# An antibody Fv against the LexA DNA-binding domain

The starting design is an antibody Fv set against helices and loops of a Streptomyces LexA repressor DNA-binding domain-containing protein. All structures and effects described here are computed predictions for the interface, not measurements.

Target: MGRYREYLTERQEQILRHIRMAITGQGDAPTVAELAAAMGMQPSSLHYQLRELETKGAIVREPHRHRGIRLA

Starting design: VH: EVQLVQSGAEVKKPGESLKISCKGSGYTFTKSIIGWVRQMPGKGLEWMGIIYIYLGVTRYSPSFQGQVTISADKSITTAYLQWSSLKASDTAMYYCARRKFRSSRIYWGQGTLVTVSS VL: DIVMTQTPLSSPVTLGQPASISCRSSQSLHLEGEATYLSWLQQRPGQPPRLLIYDASNRFSGVPDRFSGSGAGTDFTLKISRVEAEDVGVYYCMQMVELPVTFGGGTKVEIK

Here is the predicted structure of the unmutated complex.
């Protein structure tokens, strides 16, 4: 757990913060479209970052749930 | 149920400040994403920006960045659009639009006519 | 920015006849694992816009079933099966896949 966070970029940390705030405040993760908009990013750039975060073990994408992002 | 009630029409002179409001009811204000849209007389719709209420994050269209300020006051369930110095070219109808977090369903306010003339 | 192109600009129709409005986007409005973020709005004369269709094909609450949306990717269509007098107004497509949110130029539907 801790060693995966050591590989996170500043942008990736900010993305996780937004996901955490949404889960805490709204009870669910944002959609990719919403998260990209909140981050000021293009959706394609965010998809890349989410793939990186998933590879690093920081998030989990639920395979059977549409728009499902969860913190690891 | 969900309603967005905007402040009344404004007649202003160039150089004056203005803050118009969009008050929500049917309550999900903290879950709301509220956008502002300009419609110049006889023209189409132009997106100005949005605010994520629960985050306090704003995002602006490049055309409006630095020209207006979008804000909100959660205690009175109200979003705002604000100019520090109006121009005649700001004469338009302004709409607020609201959607709930994770929803594509959008509700629109009735509009606020802003007229800026000498 | 995603450019939204509507055709026709004006659609005069006979009462009771169908109308069809096209919207084309400069890039896909679909996010894999998410949705197609295309909406259709109606603006009657002197009124605010109102939502008709969201996510390309879903009819919003209270919208008559004579309105239907179809399409995918970059090509979308709004159809009115039998135009009524109350359908007069300007119709806009709108994308919410990425910021800035952009609209089509509008299509004016009127009774001839």
């Amino acid at each position: 757990m801790g060693r995966y966070r050591e590989y996170l970029t500043e942008r990736q940390e900010q993305i996780l913060r937004h996901i955490r705030m949404a889960i805490t405040g709204q009870g669910d993760a944002p959609t990719v479209a919403e998260l990209a908009a909140a981050m000021g990013m293009q959706p394609s750039s965010l998809h890349y970052q989410l793939r990186e975060l998933e590879t690093k073990g920081a998030i989990v994408r639920e395979p059977h749930r549409h728009r499902g992002i969860r913190l690891a | 149920e969900v309603q967005l009630v905007q402040s009344g029409a404004e007649v202003k002179k160039p150089g004056e400040s203005l803050k118009i409001s969009c008050k929500g009811s049917g309550y999900t204000f903290t879950k709301s994403i509220i956008g502002w849209v300009r419609q110049m007389p006889g023209k189409g719709l132009e997106w100005m920006g949005i605010i994520y209420i629960y985050l306090g994050v704003t995002r602006y269209s490049p055309s409006f960045q630095g020209q207006v300020t979008i804000s909100a006051d959660k205690s009175i369930t109200t979003a705002y659009l604000q100019w520090s110095s109006l121009k005649a070219s700001d004469t338009a109808m302004y709409y607020c639009a609201r959607r709930k977090f994770r929803s594509s369903r959008i509700y629109w306010g009735q509009g606020t006519l802003v007229t800026v003339s000498s | 920015d995603i450019v939204m192109t509507q055709t026709p600009l004006s659609s005069p129709v006979t009462l009771g006849q169908p109308a069809s409005i096209s919207c084309r986007s400069s890039q896909s409005l679909h996010l894999e694992g998410e949705a197609t973020y295309l909406s259709w709005l109606q603006q009657r004369p002197g009124q605010p816009p109102r939502l008709l269709i969201y996510d390309a094909s879903n009819r919003f609450s209270g919208v008559p079933d004579r309105f239907s949306g179809s399409g995918a990717g970059t090509d979308f269509t709004l159809k009115i099966s039998r135009v009524e007098a109350e359908d007069v107004g300007v119709y806009y497509c709108m994308q919410m896949v990425e910021l800035p949110v952009t609209f089509g130029g509008g299509t004016k539907v009127e009774i001839k």

Numbering is sequential along each chain, and binder residues are marked heavy or light.

Heavy Y54 and L55 lie against the target helix bearing H18, M21 and A22. Heavy F101 and R102 cover the following target loop, from Q26 to T31. On the next helix, heavy I33, Y52 and R99 gather around target E34, while the light chain meets target V32, A33, P43 and the loop containing R67.

## 1. Heavy Y54F/R102G

Incorporating heavy Y54F/R102G is predicted to reduce affinity. The first mutation takes the hydroxyl from a ring resting on target A22 and Q26, and the second removes a salt bridge to target D28. The variant cannot be placed reliably, and this pair alone does not separate the two effects.

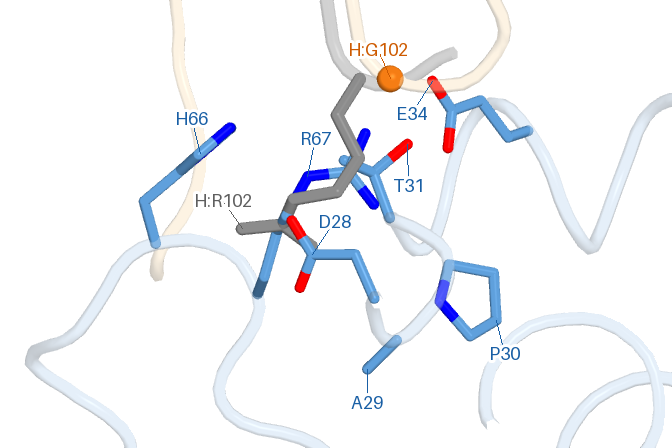
Heavy R102G, with the old side chain gray, the new residue orange, and target D28, A29, P30, T31, E34, H66 and R67 blue. Throughout, dashed lines are the polar contacts of just the one model drawn; a bond that most other predictions lack is treated as absent in the text.

## 2. Heavy I33F/light L99Y

According to the prediction, the heavy I33F/light L99Y variant binds worse than the starting design. The original aliphatic side chains touch target E34 and A37, respectively. Aromatic rings may be too bulky against this helix, although no dependable structure confirms a clash.

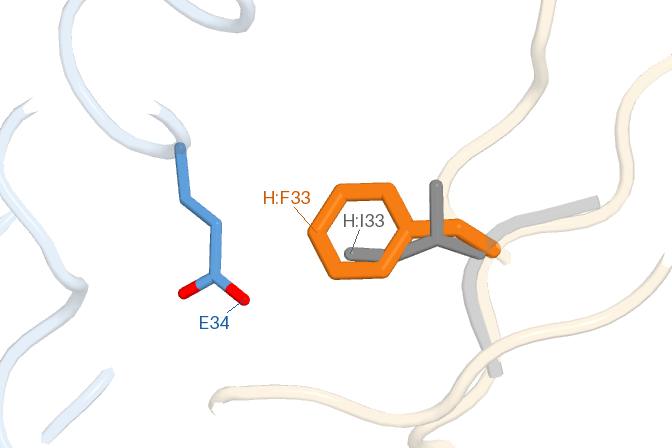
Heavy I33F beside target E34, overlaid on the earlier pose.

## 3. Heavy Y54L

The heavy Y54L variant, set against the starting design, is a weaker predicted binder. Tyrosine offers a broad, flat surface to target A22 and Q26, which leucine may not replace in these surroundings. Where the leucine settles is uncertain.

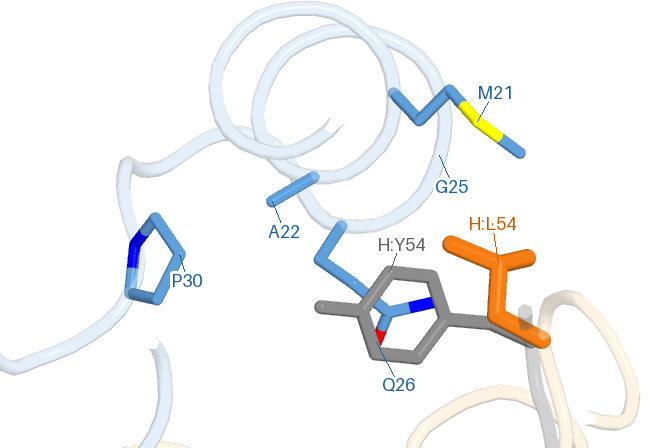
Heavy Y54L on the earlier pose, near target A22, G25 and Q26.

## 4. Heavy R102G

Swapped into the starting design, heavy R102G alone impairs modelled binding. The arginine pairs with target D28, lies against T31 and hydrogen-bonds to the target backbone at A29 and R67. The new arrangement is unresolved, but losing these side-chain interactions is a likely cause.

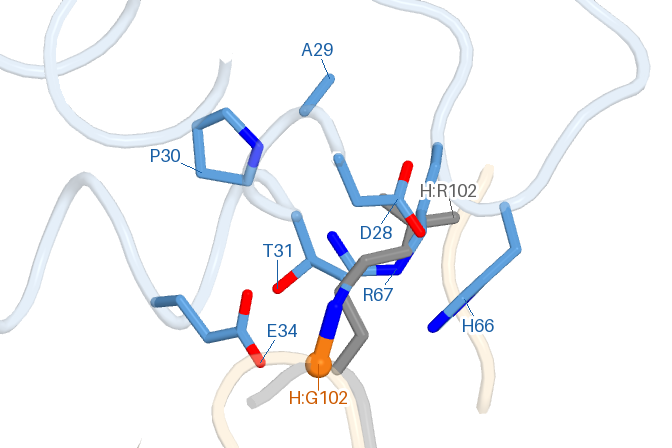
Heavy R102G among target D28, A29, T31, E34 and R67.

## 5. Heavy F101G

Consider heavy F101G: it is expected to hurt binding. The phenylalanine spans target A22 and loop residues Q26, D28, A29 and P30. Glycine gives no trustworthy pose; it presumably leaves that surface uncovered and may loosen CDR-H3.

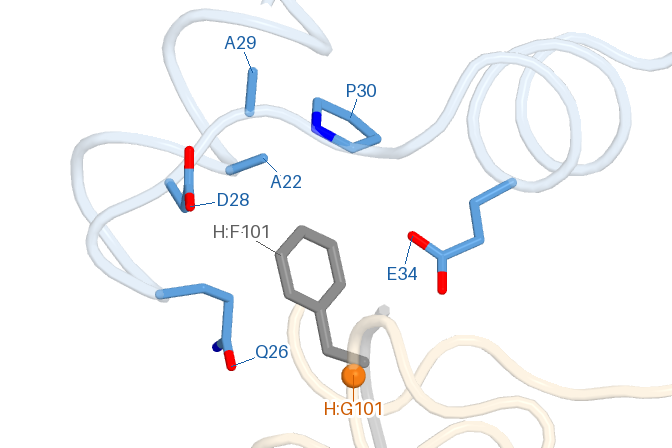
Heavy F101G on the earlier pose, with target A22, Q26, D28, A29 and P30.

## 6. Light E34D

With light E34D, the Fv ends up binding worse in the prediction. The glutamate accepts hydrogen bonds from the backbone of target V32 and A33, at the start of a helix, where exposed amides suit a carboxylate. Aspartate keeps the charge but may fall short of them, though its position is not established.

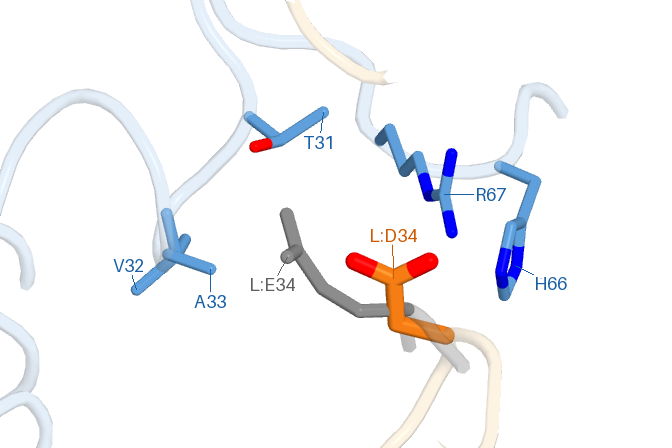
Light E34D superposed on the earlier pose, near target T31, V32, A33 and R67.

## 7. Heavy Y54N/light G33A

Introducing heavy Y54N/light G33A lowers the computed affinity. Asparagine offers target A22 and Q26 less surface than tyrosine. Alanine may constrain light position 33, where the glycine backbone hydrogen-bonds to target H66 and R67. Either mutation could be responsible, and the modelled complex is too uncertain to tell.

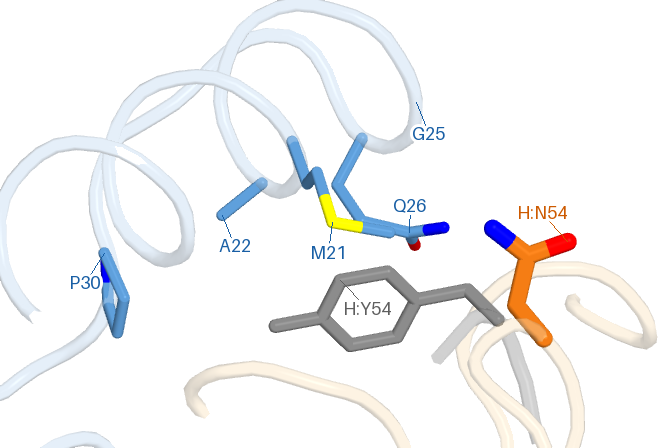
Heavy Y54N near target A22, G25 and Q26, laid over the earlier pose.

## 8. Heavy V57L/R102Q

The prediction has heavy V57L/R102Q binding less well than the starting design. The valine only grazes target H18 and A38, whereas the arginine supplies a salt bridge to target D28 that neutral glutamine cannot. The lost charge is a plausible cause, but without a reliable structure, crowding by leucine remains possible.

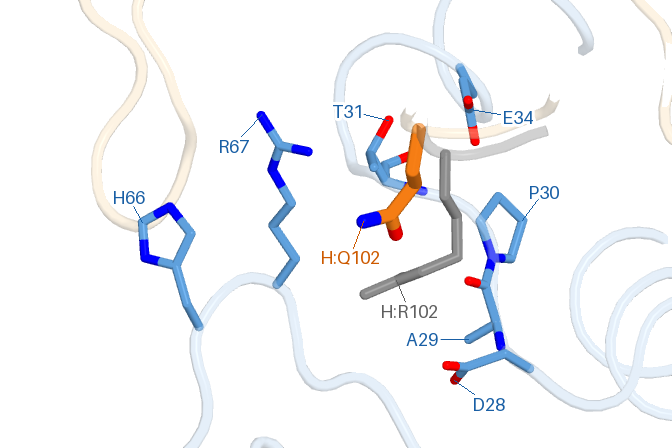
Heavy R102Q on the earlier pose, among target D28, A29, T31 and R67.

## 9. Heavy L55V/light E98K

Compared with the starting design, heavy L55V/light E98K is a weaker binder by computation. Valine shortens a side chain that reaches target H18 and M21, and lysine reverses a charge beside target P43. No clear pose emerges to distinguish these effects. The starting design remains the best design so far.

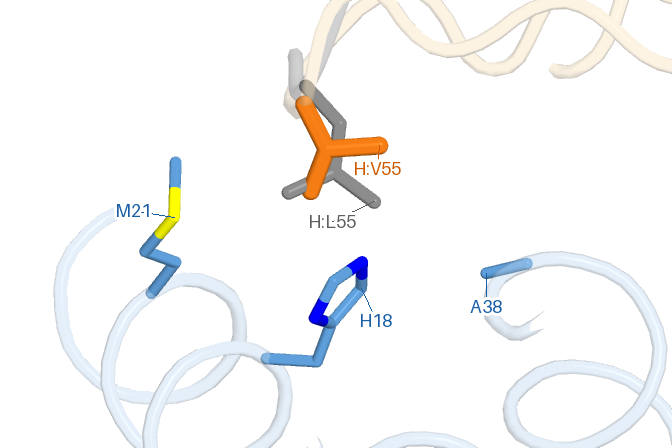
Heavy L55V overlaid on the earlier pose, with target H18, M21 and A38.

## 10. Heavy Y52M

Placed in the starting design, heavy Y52M boosts predicted binding. Tyrosine hydrogen-bonds to the backbone of target E34 and leans on A37 and A38. Methionine gives up that bond and nestles against target E34 and A38, suggesting that a flexible, nonpolar side chain fits this helix face better. The mutation is carried forward.

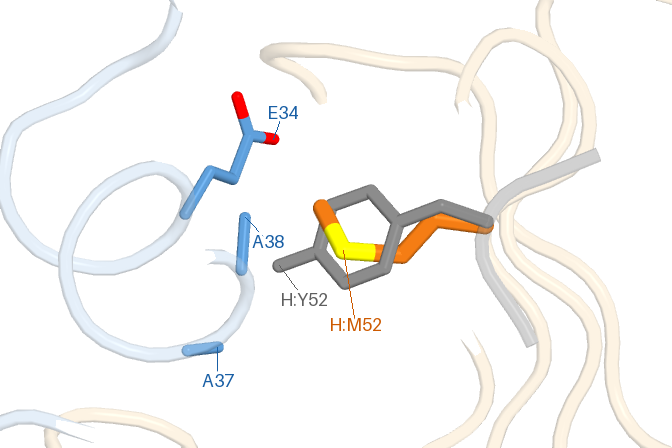
Heavy Y52M against target E34, A37 and A38.

## 11. Light L31V

Next comes light L31V, which is predicted to hurt binding severely relative to the best design so far. Leucine bridges target A33 and P43. The shorter, β-branched valine may fail to span this nonpolar patch, but its placement is doubtful, and the old contacts alone do not explain so large a loss.

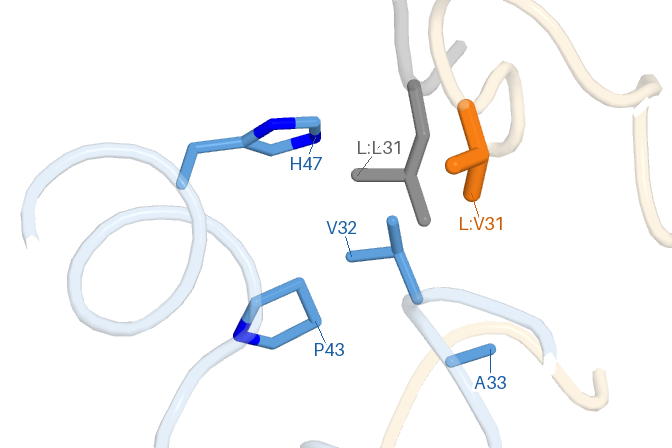
Light L31V on the earlier pose, near target V32, A33, P43 and H47.

## 12. Heavy R102G

As for heavy R102G, now alongside heavy M52, the Fv is modelled to bind worse than the best design so far. The glycine backbone hydrogen-bonds to target E34 and R67, but the salt bridge to target D28, the bond to A29 and the packing on T31 disappear. The arginine side chain appears worth keeping even near the like charges of target R65 and R67.

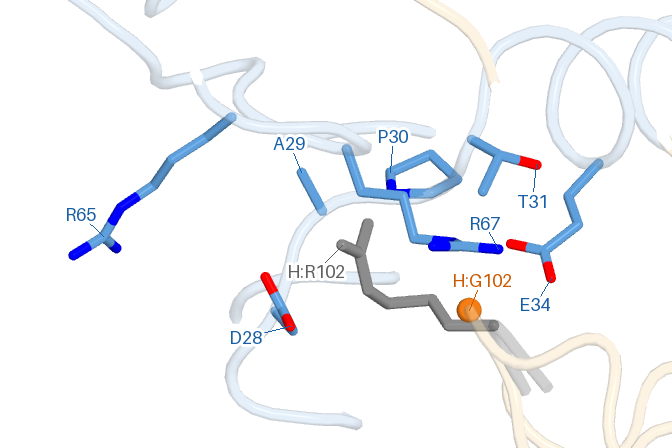
Heavy R102G with target D28, A29, T31, E34, R65 and R67.

## 13. Heavy I33H/light G33S

Incorporating heavy I33H/light G33S is expected to reduce affinity sharply. Histidine puts a polar ring where isoleucine rests on target E34. Serine adds a side chain where glycine now only brushes target H66 and R67. Either could disturb the fit, but there is no credible pose to show how, and neither is kept.

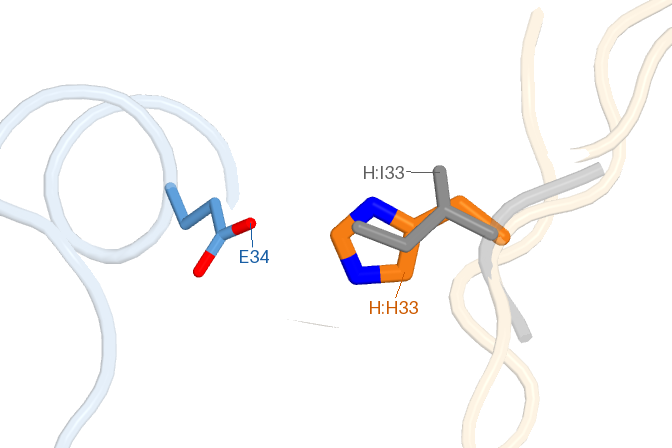
Heavy I33H superposed on the earlier pose beside target E34.

## 14. Heavy R99K

According to the prediction, the heavy R99K variant binds better than the best design so far. Both arginine and lysine form a salt bridge with target E34. Elsewhere, light L31 gains contact with target V32, and heavy R102 is no longer close to the positive target R65. The benefit may therefore come from a resettling of the interface around the slimmer lysine, which is retained.

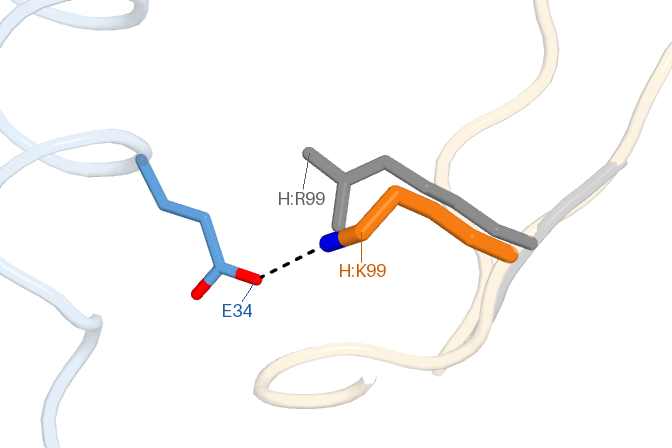
Heavy R99K next to target E34.

## 15. Heavy F101M/light E98Q

The heavy F101M/light E98Q variant, set against the best design so far, is a stronger predicted binder. Methionine loses touch with target A22 but still covers Q26, D28, A29 and P30. Glutamine stays on target P43 and adds a hydrogen bond to target Q42, a role suited to an amide that can both donate and accept. Neither mutation can be credited alone, and both go forward.

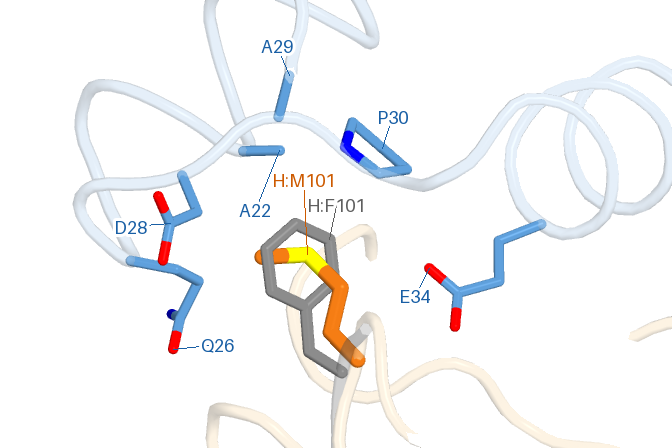
Heavy F101M with target A22, Q26, D28, A29 and P30.

## 16. Heavy Y54L/M101F

Swapped into the best design so far, heavy Y54L/M101F improves computed binding, and both mutations are kept. Leucine preserves the contacts with target A22 and Q26 and adds G25, whose lack of a side chain allows close approach. The restored phenylalanine holds target Q26 and P30, trading D28 and A29 for E34.

Heavy Y54L alone fares worse in variant 3, where phenylalanine is also present. Its effect thus seems to depend on the mutations acquired in between.

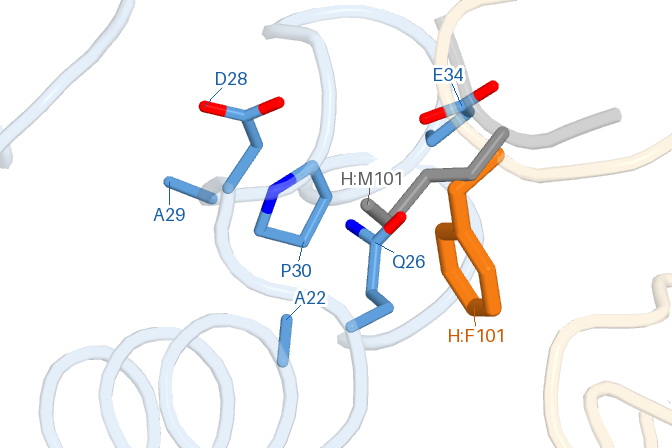
Heavy M101F with target Q26, D28, A29, P30 and E34.

## What the target wants from a binder

The best design overall is variant 16, which carries heavy Y52M/Y54L/R99K and light E98Q. It is predicted to bind far better than the start, with a confidently modelled interface.

Final design: VH: EVQLVQSGAEVKKPGESLKISCKGSGYTFTKSIIGWVRQMPGKGLEWMGIIMILLGVTRYSPSFQGQVTISADKSITTAYLQWSSLKASDTAMYYCARKKFRSSRIYWGQGTLVTVSS VL: DIVMTQTPLSSPVTLGQPASISCRSSQSLHLEGEATYLSWLQQRPGQPPRLLIYDASNRFSGVPDRFSGSGAGTDFTLKISRVEAEDVGVYYCMQMVQLPVTFGGGTKVEIK

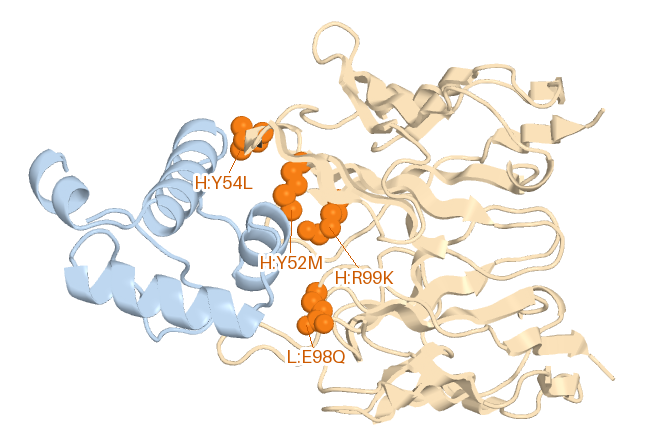
The whole final complex, with the target pale blue, the binder pale orange and side chains that differ from the start as orange spheres.

The predictions favor positive partners for the target's acidic residues: arginine at heavy 102 beside D28, and lysine at heavy 99 for E34. In the final model the lysine keeps its salt bridge, while the arginine holds on through packing and hydrogen bonds. Glutamate is preferred over aspartate at light 34, facing the target backbone at V32.

Around these polar anchors, they favor nonpolar side chains with enough reach: methionine at heavy 52 on target E34, A37 and A38, leucine at light 31 across target V32, A33 and P43, and phenylalanine or methionine at heavy 101 over target Q26 and P30. Leucine at heavy 54 and glutamine at light 98 are supported only in combination with other mutations.

The predictions disfavor glycine at heavy 101 or 102, a shorter acid at light 34 and, especially, valine at light 31. Rings at heavy 33 and replacements for light G33 also look best avoided, although that evidence comes only from paired mutations.